Biochemist: The target is a TonB C-terminal domain-containing protein from Alphaproteobacteria, and the design is a 94-residue minibinder.

Target sequence: MIIAVTVEMSQDGRPAKAALRDTGRYYSGDPVYCAAADAALNAINNPRCQPWPLPPEKYQSWKTMTFNFDPRDF

Starting binder: SNVKIKATPRRTSDGKVELEFDIDVNGKRTRITATGPFPAEDLFDLSVEVKPLSGNRYLVTLRAGDRSVSIEVNEKDDADLIFQEVFPRLLAAL

Here is the predicted structure of the unmutated complex.
């Protein structure tokens, strides 16, 4: 099961937008998918990890990133 | 050791870099892949070392070329959060 998230970063190193690829599955109420998606989004949006300590001069290299979260034990 | 981390870089067909992290926390394994136009030169010499510290803490050292970064992580955190502690700091070191 893969949770795919695209993240758009603001220049201050905080995620401005984190969007699931498969919003249809999320809003259809699949509880296993929703729990995994919530865990991925909570990690990305966790204020404990913000701002991400990324170099401002390289913003073009980190302003948009794609993450696939795949819990292998399920 | 209750925390194991492996990181594998590769190039995608569209010229981007994919970093694949395999994170095992207390036997629960998660693969997390980050894709983007990352600086690439030193990434293909990437190694990861995980050393236990006191309590539930581990020191993760990532080396890429002549660069290195060390990050303390906690085995009480899930793999998604451990990844979020490690990955941005690796990018910052490059």
């Amino acid at each position: 099961m893969i949770i795919a998230v695209t993240v758009e970063m603001s220049q201050d190193g905080r995620p401005a937008k984190a969007a699931l690829r498969d919003t249809g599955r999320y809003y259809s109420g699949d509880p296993v998918y929703c729990a995994a998606a919530d865990a991925a989004l909570n990690a990305i949006n966790n204020p404990r990890c913000q701002p991400w300590p990324l170099p401002p001069e390289k913003y073009q290299s980190w302003k948009t990133m794609t993450f696939n979260f795949d819990p292998r034990d399920f | 050791s209750n925390v194991k981390i492996k990181a594998t870089p590769r190039r995608t067909s569209d010229g981007k870099v994919e970093l694949e992290f395999d994170i095992d926390v207390n036997g629960k394994r998660t693969r997390i892949t980050a894709t983007g136009p990352f600086p690439a030169e030193d990434l293909f010499d990437l190694s990861v070392e995980v050393k236990p510290l006191s309590g539930n803490r581990y020191l993760v050292t990532l080396r890429a070329g002549d660069r290195s970064v060390s990050i303390e992580v906690n085995e009480k955190d899930d793999a998604d959060l451990i990844f979020q502690e490690v990955f941005p700091r690796l990018l910052a070191a490059l």

How does the binder sit?

Structural biologist: All the structures and binding outcomes here are computed by a model, not measured. The binder's third strand pairs with the target's edge, with Arg29, Arg31, Thr33 and Thr35 making backbone hydrogen bonds to target Arg72, Asp70, Asn68 and Thr66. Its helix lies over a largely hydrophobic surface that includes target Trp52, Leu54, Met65, Phe67 and Phe69. Binder Asp77 and Glu85 form salt bridges with target Arg48.

Biochemist: The first candidate has Asp80Asn, in the binder's helix. What happens?

Structural biologist: Computed binding is essentially unchanged. The aspartate hydrogen-bonds to the backbone of target Ala40 and rests against target Phe69, while asparagine keeps only the Phe69 contact. Neither the charge nor that bond seems essential, so the starting design stays.

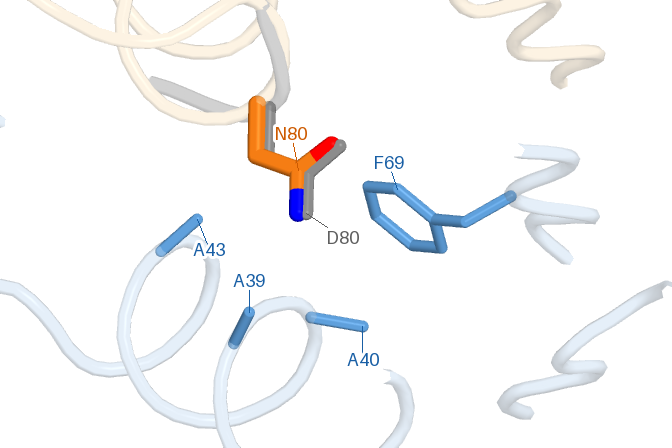
Binder mutation Asp80Asn beside target Ala39, Ala40, Ala43 and Phe69, with the old side chain gray, the new one orange and target residues blue. These views use one predicted model apiece and draw its polar contacts as dashes; only those that persist from model to model count as bonds in the text.

Biochemist: What about Arg89Met, farther along the helix?

Structural biologist: It comes out behind in the prediction. The arginine only grazes target Pro53, whereas methionine packs against it. That added contact doesn't explain the decline, and the mutation is dropped.

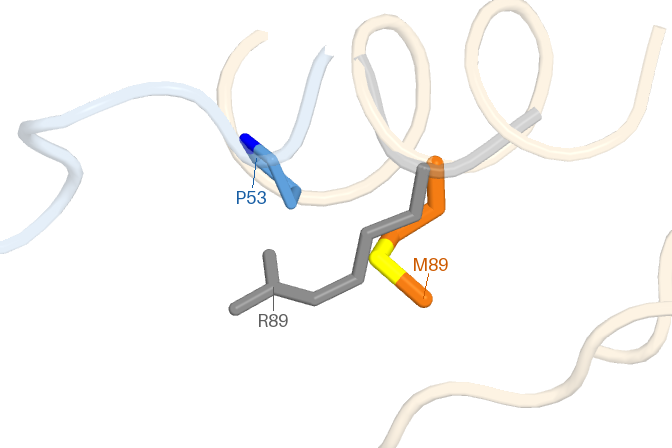
Binder mutation Arg89Met next to target Pro53.

Biochemist: And Ile32Leu in the pairing strand, with Phe38Asn in the loop after it?

Structural biologist: That candidate is far less likely to bind, by the model, which cannot place it with confidence. In the starting design, binder Ile32 lies against target Phe69, and binder Phe38 against target Met65. Leucine favors strands less than isoleucine does, and asparagine replaces a hydrophobic ring with a small polar group. Either could be responsible.

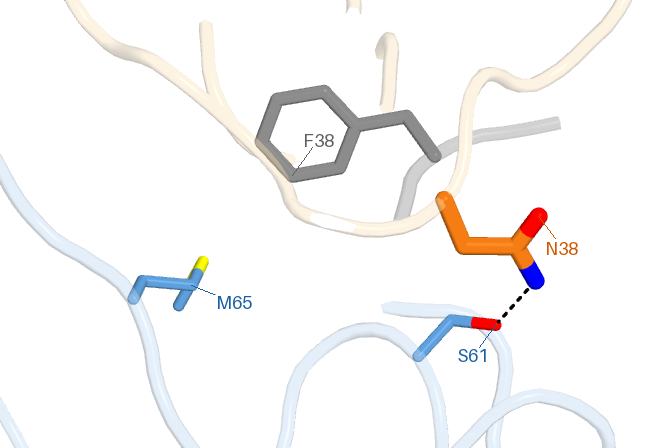
Binder mutation Phe38Asn with target Ser61 and Met65.

Biochemist: How does Gln84Tyr, in the helix, fare?

Structural biologist: Computed binding goes down. Glutamine sits against target Ala43, Cys49 and Trp52. Tyrosine keeps those neighbors and also reaches target Ile44, Phe67 and Phe69. The ring may be too bulky for this hollow, and touching more residues need not mean fitting better.

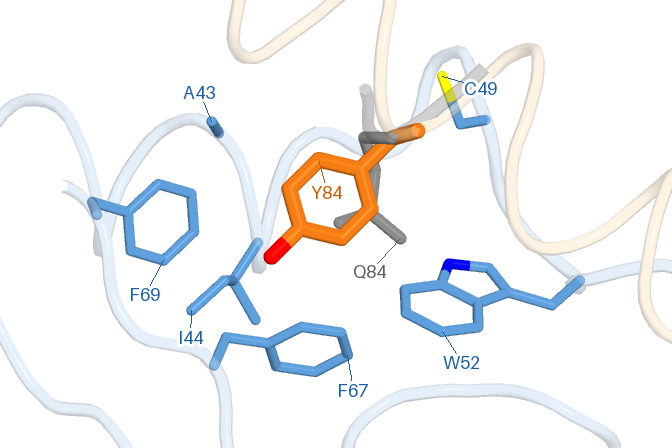
Binder mutation Gln84Tyr among target Ala43, Ile44, Cys49, Trp52, Phe67 and Phe69.

Biochemist: Next is Glu75Ala, in a binder loop.

Structural biologist: It comes out ahead in the prediction and becomes the best design so far. Neither side chain makes lasting contact with the target, so any effect is presumably indirect. Elsewhere, binder Thr33 gains a hydrogen bond to target Asn68, and binder Pro37 a backbone hydrogen bond to target Ser61. Some packing is lost, including binder Thr30 on target Pro71 and binder Asp80 on target Phe69. These exchanges offer no clear explanation.

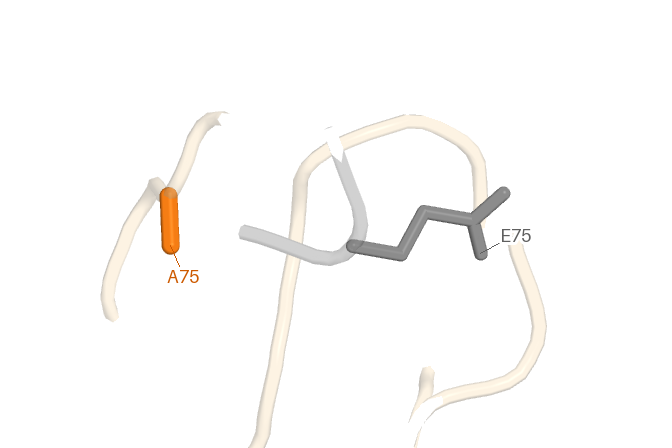
Binder mutation Glu75Ala, with the old binder laid onto the new pose and no target residue near enough to draw.

Biochemist: With Ala75 carried forward, what do Asp22Trp and Phe83Trp do together?

Structural biologist: Computed binding falls sharply, and no reliable pose emerges. Binder Asp22, in the second strand, only brushes target Arg72. Binder Phe83, in the helix, nestles among target Ala43, Ile44, Trp52 and Phe67. A larger ring could crowd that pocket, although this pair cannot show which tryptophan matters.

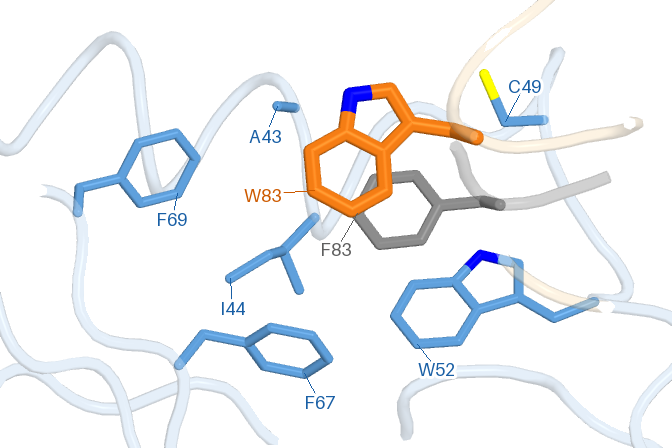
Binder mutation Phe83Trp, laid onto the earlier design's pose, with target Ala43, Ile44, Cys49, Trp52, Phe67 and Phe69.

Biochemist: And Asp80Glu with Phe87Lys, both in the helix?

Structural biologist: They land far behind the best design so far in the prediction, with no dependable placement on the target. Binder Asp80 now merely skims target Cys49, but binder Phe87 packs against target Trp52, Leu54, Met65 and Phe67. Burying a charged lysine among those oily side chains is the likelier problem, though the longer acid may contribute.

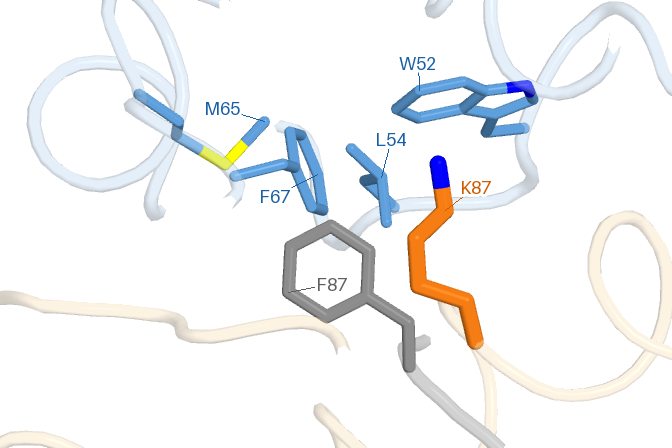
Binder mutation Phe87Lys, laid onto the earlier design's pose, with target Trp52, Leu54, Met65 and Phe67.

Biochemist: What about Thr30Ser and Thr33Ser in the pairing strand?

Structural biologist: The model makes this candidate less likely to bind. Binder position 30 goes from light contact with target Asp70, Pro71 and Arg72 to light contact with Asp70 and Phe74. Binder Ser33 preserves the hydrogen bonds to target Asn68, but binder Arg29 loses its backbone pairing with target Arg72. Threonine's branched side chain favors a strand, so the serines may loosen this edge.

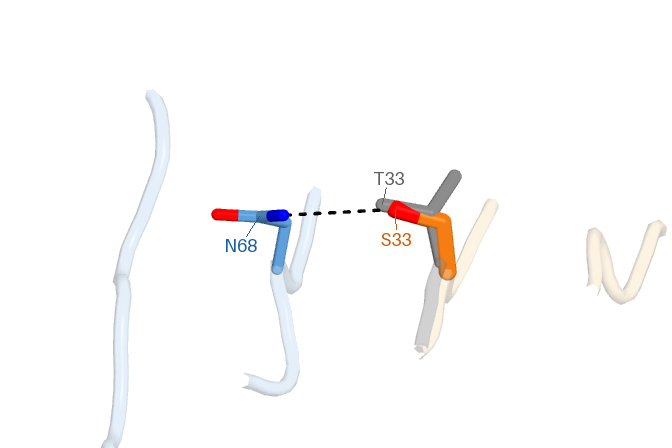
Binder mutation Thr33Ser beside target Asn68.

Biochemist: How does Phe83Trp do alone?

Structural biologist: Computed binding goes down steeply. Like phenylalanine, tryptophan touches target Ala43, Trp52 and Phe67, but it trades target Ile44 for Cys49 and adds a hydrogen bond to the Ala43 backbone. I infer that the pocket suits the smaller ring. This mutation could be enough to account for the earlier double-tryptophan result.

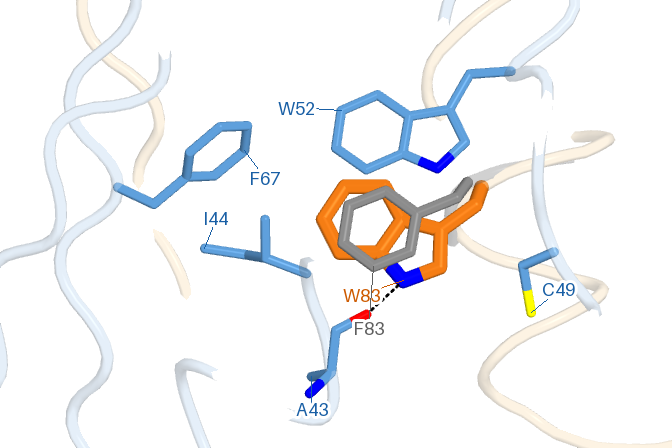
Binder mutation Phe83Trp with target Ala43, Ile44, Cys49, Trp52 and Phe67.

Biochemist: And Asp80Asn again, now alongside Ala75?

Structural biologist: The prediction comes out about level. The aspartate's faint contact with target Cys49 gives way to asparagine packing on target Phe69. Binder Arg29 gains a salt bridge with target Asp73, while the hydrogen bonds gained with Ala75 disappear. The position seems to accept an acid or its amide, and Asp80 stays.

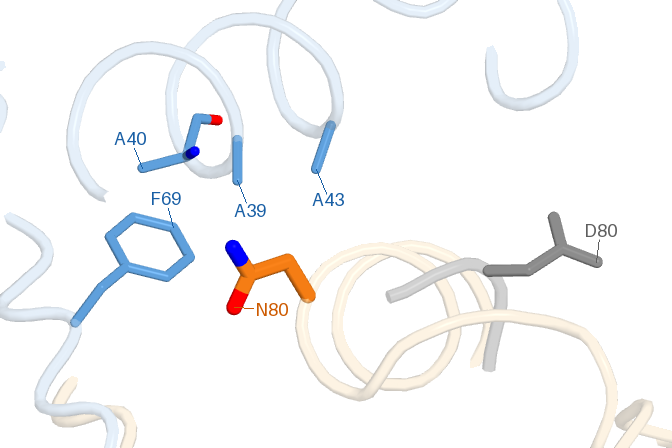
Binder mutation Asp80Asn, with the old binder laid onto the new pose, near target Ala39, Ala40, Ala43 and Phe69.

Biochemist: What follows from Pro88Ser in the helix and Leu94Phe at the binder's tail?

Structural biologist: The pair is much less likely to bind, by the model. Binder Pro88 rests on target Pro53 and Leu54, and serine retains only Pro53. Binder Leu94 makes a backbone hydrogen bond to target Lys58, whereas phenylalanine has no stable contact. Losing proline may also reshape the helix, but I can't separate the mutations' effects.

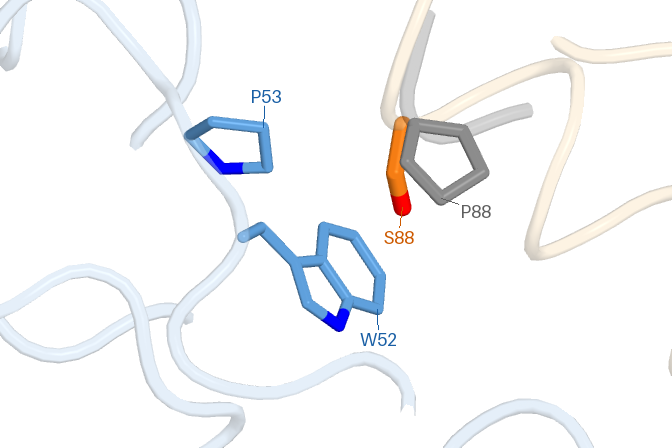
Binder mutation Pro88Ser, with the old binder laid onto the new pose, beside target Trp52 and Pro53.

Biochemist: Now Gln84Val and Leu91Ile, both in the helix?

Structural biologist: Computed binding goes up by a wide margin, making this the best design so far. Binder Gln84 has been hydrogen-bonding to the backbone of target Cys49 and Pro51. Valine instead packs against target Ala43, Ile44, Cys49 and Trp52. At binder position 91, leucine's contacts with target Pro55, Lys58 and Trp62 give way to isoleucine lying on target Leu54.

The pose shifts too, restoring binder Thr30's packing on target Pro71 and binder Arg29's salt bridge with target Asp73. A compact hydrophobic residue plausibly suits the hollow better than polar glutamine or bulky tyrosine, but neither mutation can be credited alone.

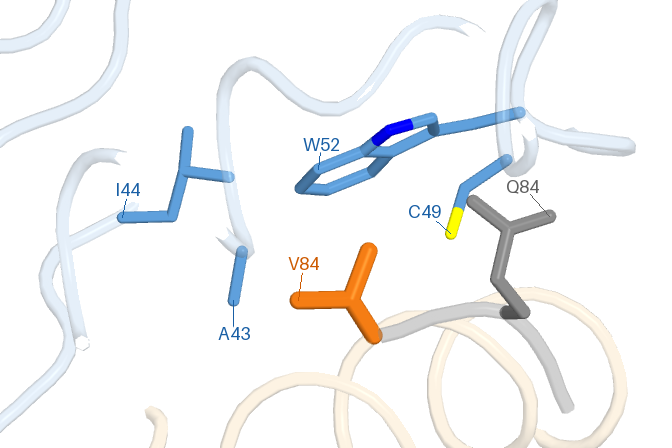
Binder mutation Gln84Val, with the old binder laid onto the new pose, among target Ala43, Ile44, Cys49 and Trp52.

Biochemist: Keeping Ala75, Val84 and Ile91, what does Arg89Tyr do?

Structural biologist: Predicted binding holds about steady, so Arg89 remains. Arginine now packs against target Pro53, and tyrosine does the same. The charge seems dispensable in this design, though these contacts don't reveal why methionine fared worse in the starting one.

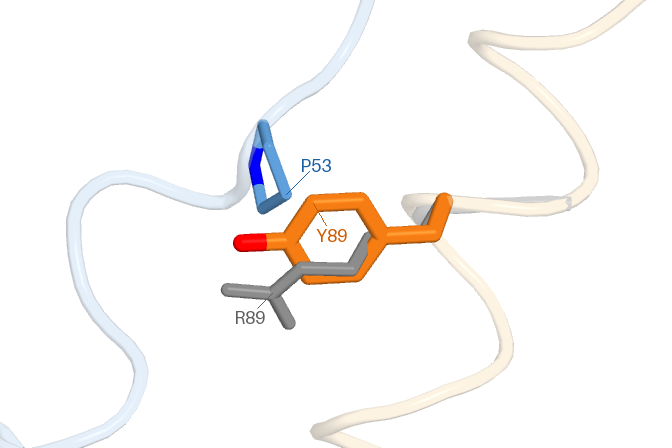
Binder mutation Arg89Tyr next to target Pro53.

Biochemist: And Ala34Phe in the pairing strand, with Leu81Pro in the helix?

Structural biologist: That candidate comes out far behind in the prediction. Binder position 34 touches target Phe67 either way. Binder Leu81 packs against target Ala43, Asn46 and Arg48, while proline hardly reaches Ala43 and Arg48. Binder Arg29 also loses its hold on target Asp73. Proline could distort the helix and phenylalanine could crowd the strand, so the cause remains open.

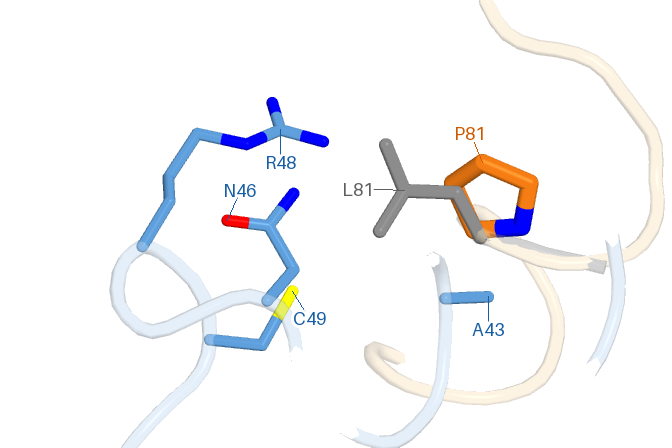
Binder mutation Leu81Pro with target Ala43, Asn46, Arg48 and Cys49.

Biochemist: What about Thr30Tyr, in the pairing strand?

Structural biologist: Computed binding drops heavily, and the model finds no convincing pose. Threonine tucks against target Pro71, where a large ring may obstruct strand pairing. Together with the serine candidate, this suggests a preference for a small, branched side chain.

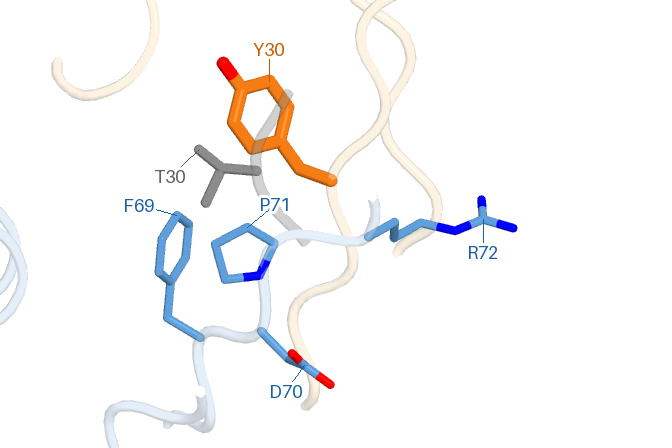
Binder mutation Thr30Tyr near target Phe69, Asp70, Pro71 and Arg72.

Biochemist: And Ala92Glu, late in the helix?

Structural biologist: By the model, it is about as likely to bind as the best design so far, which stays. Alanine lightly touches target Pro53 and Pro55, and glutamate packs against Pro53. This spot is probably exposed enough to tolerate a charge.

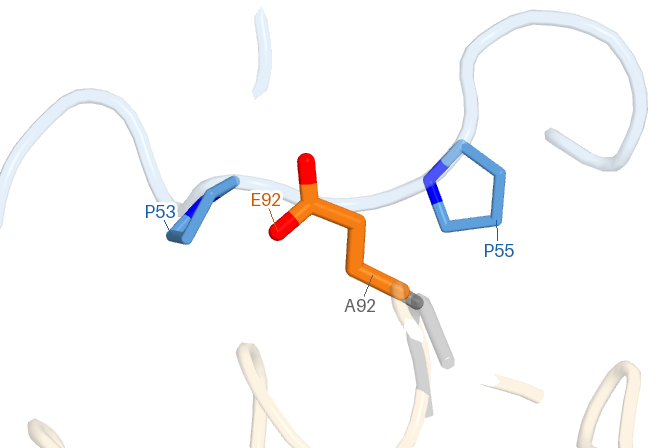
Binder mutation Ala92Glu beside target Pro53 and Pro55.

Biochemist: Which design is best overall?

Structural biologist: The one carrying Glu75Ala, Gln84Val and Leu91Ile. It comes out far ahead of the start in the prediction, with a confidently modelled interface.

Final binder: SNVKIKATPRRTSDGKVELEFDIDVNGKRTRITATGPFPAEDLFDLSVEVKPLSGNRYLVTLRAGDRSVSIEVNAKDDADLIFVEVFPRLIAAL

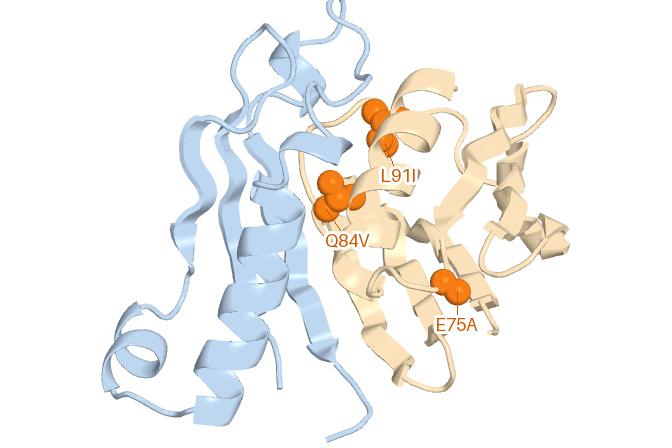
The whole final complex, with the target pale blue, the binder pale orange and side chains that differ from the start as orange spheres.

Biochemist: So what does this target want from a binder?

Structural biologist: The predictions favor a strand paired with the target's edge from Thr66 to Arg72. On that strand, binder Arg29 reaches target Asp73, compact Thr30 fits against target Pro71, and binder Ile32 and Ala34 cover target Phe69 and Phe67.

On the binder's helix, they favor Leu81, Phe83, Phe87 and Pro88 against the target's largely hydrophobic face, and the combination of Val84 by target Trp52 with Ile91 on target Leu54. Acidic binder Asp77 and Glu85 complement target Arg48, though neither is varied here. Binder positions 80, 89 and 92 tolerate some substitutions without a predicted gain.

They disfavor large rings at binder positions 30 and 84, and tryptophan at 83. Less certainly, because the evidence comes from paired mutations, they argue against a charge at 87, proline at 81, serines in the pairing strand and small polar residues at 38 or 88.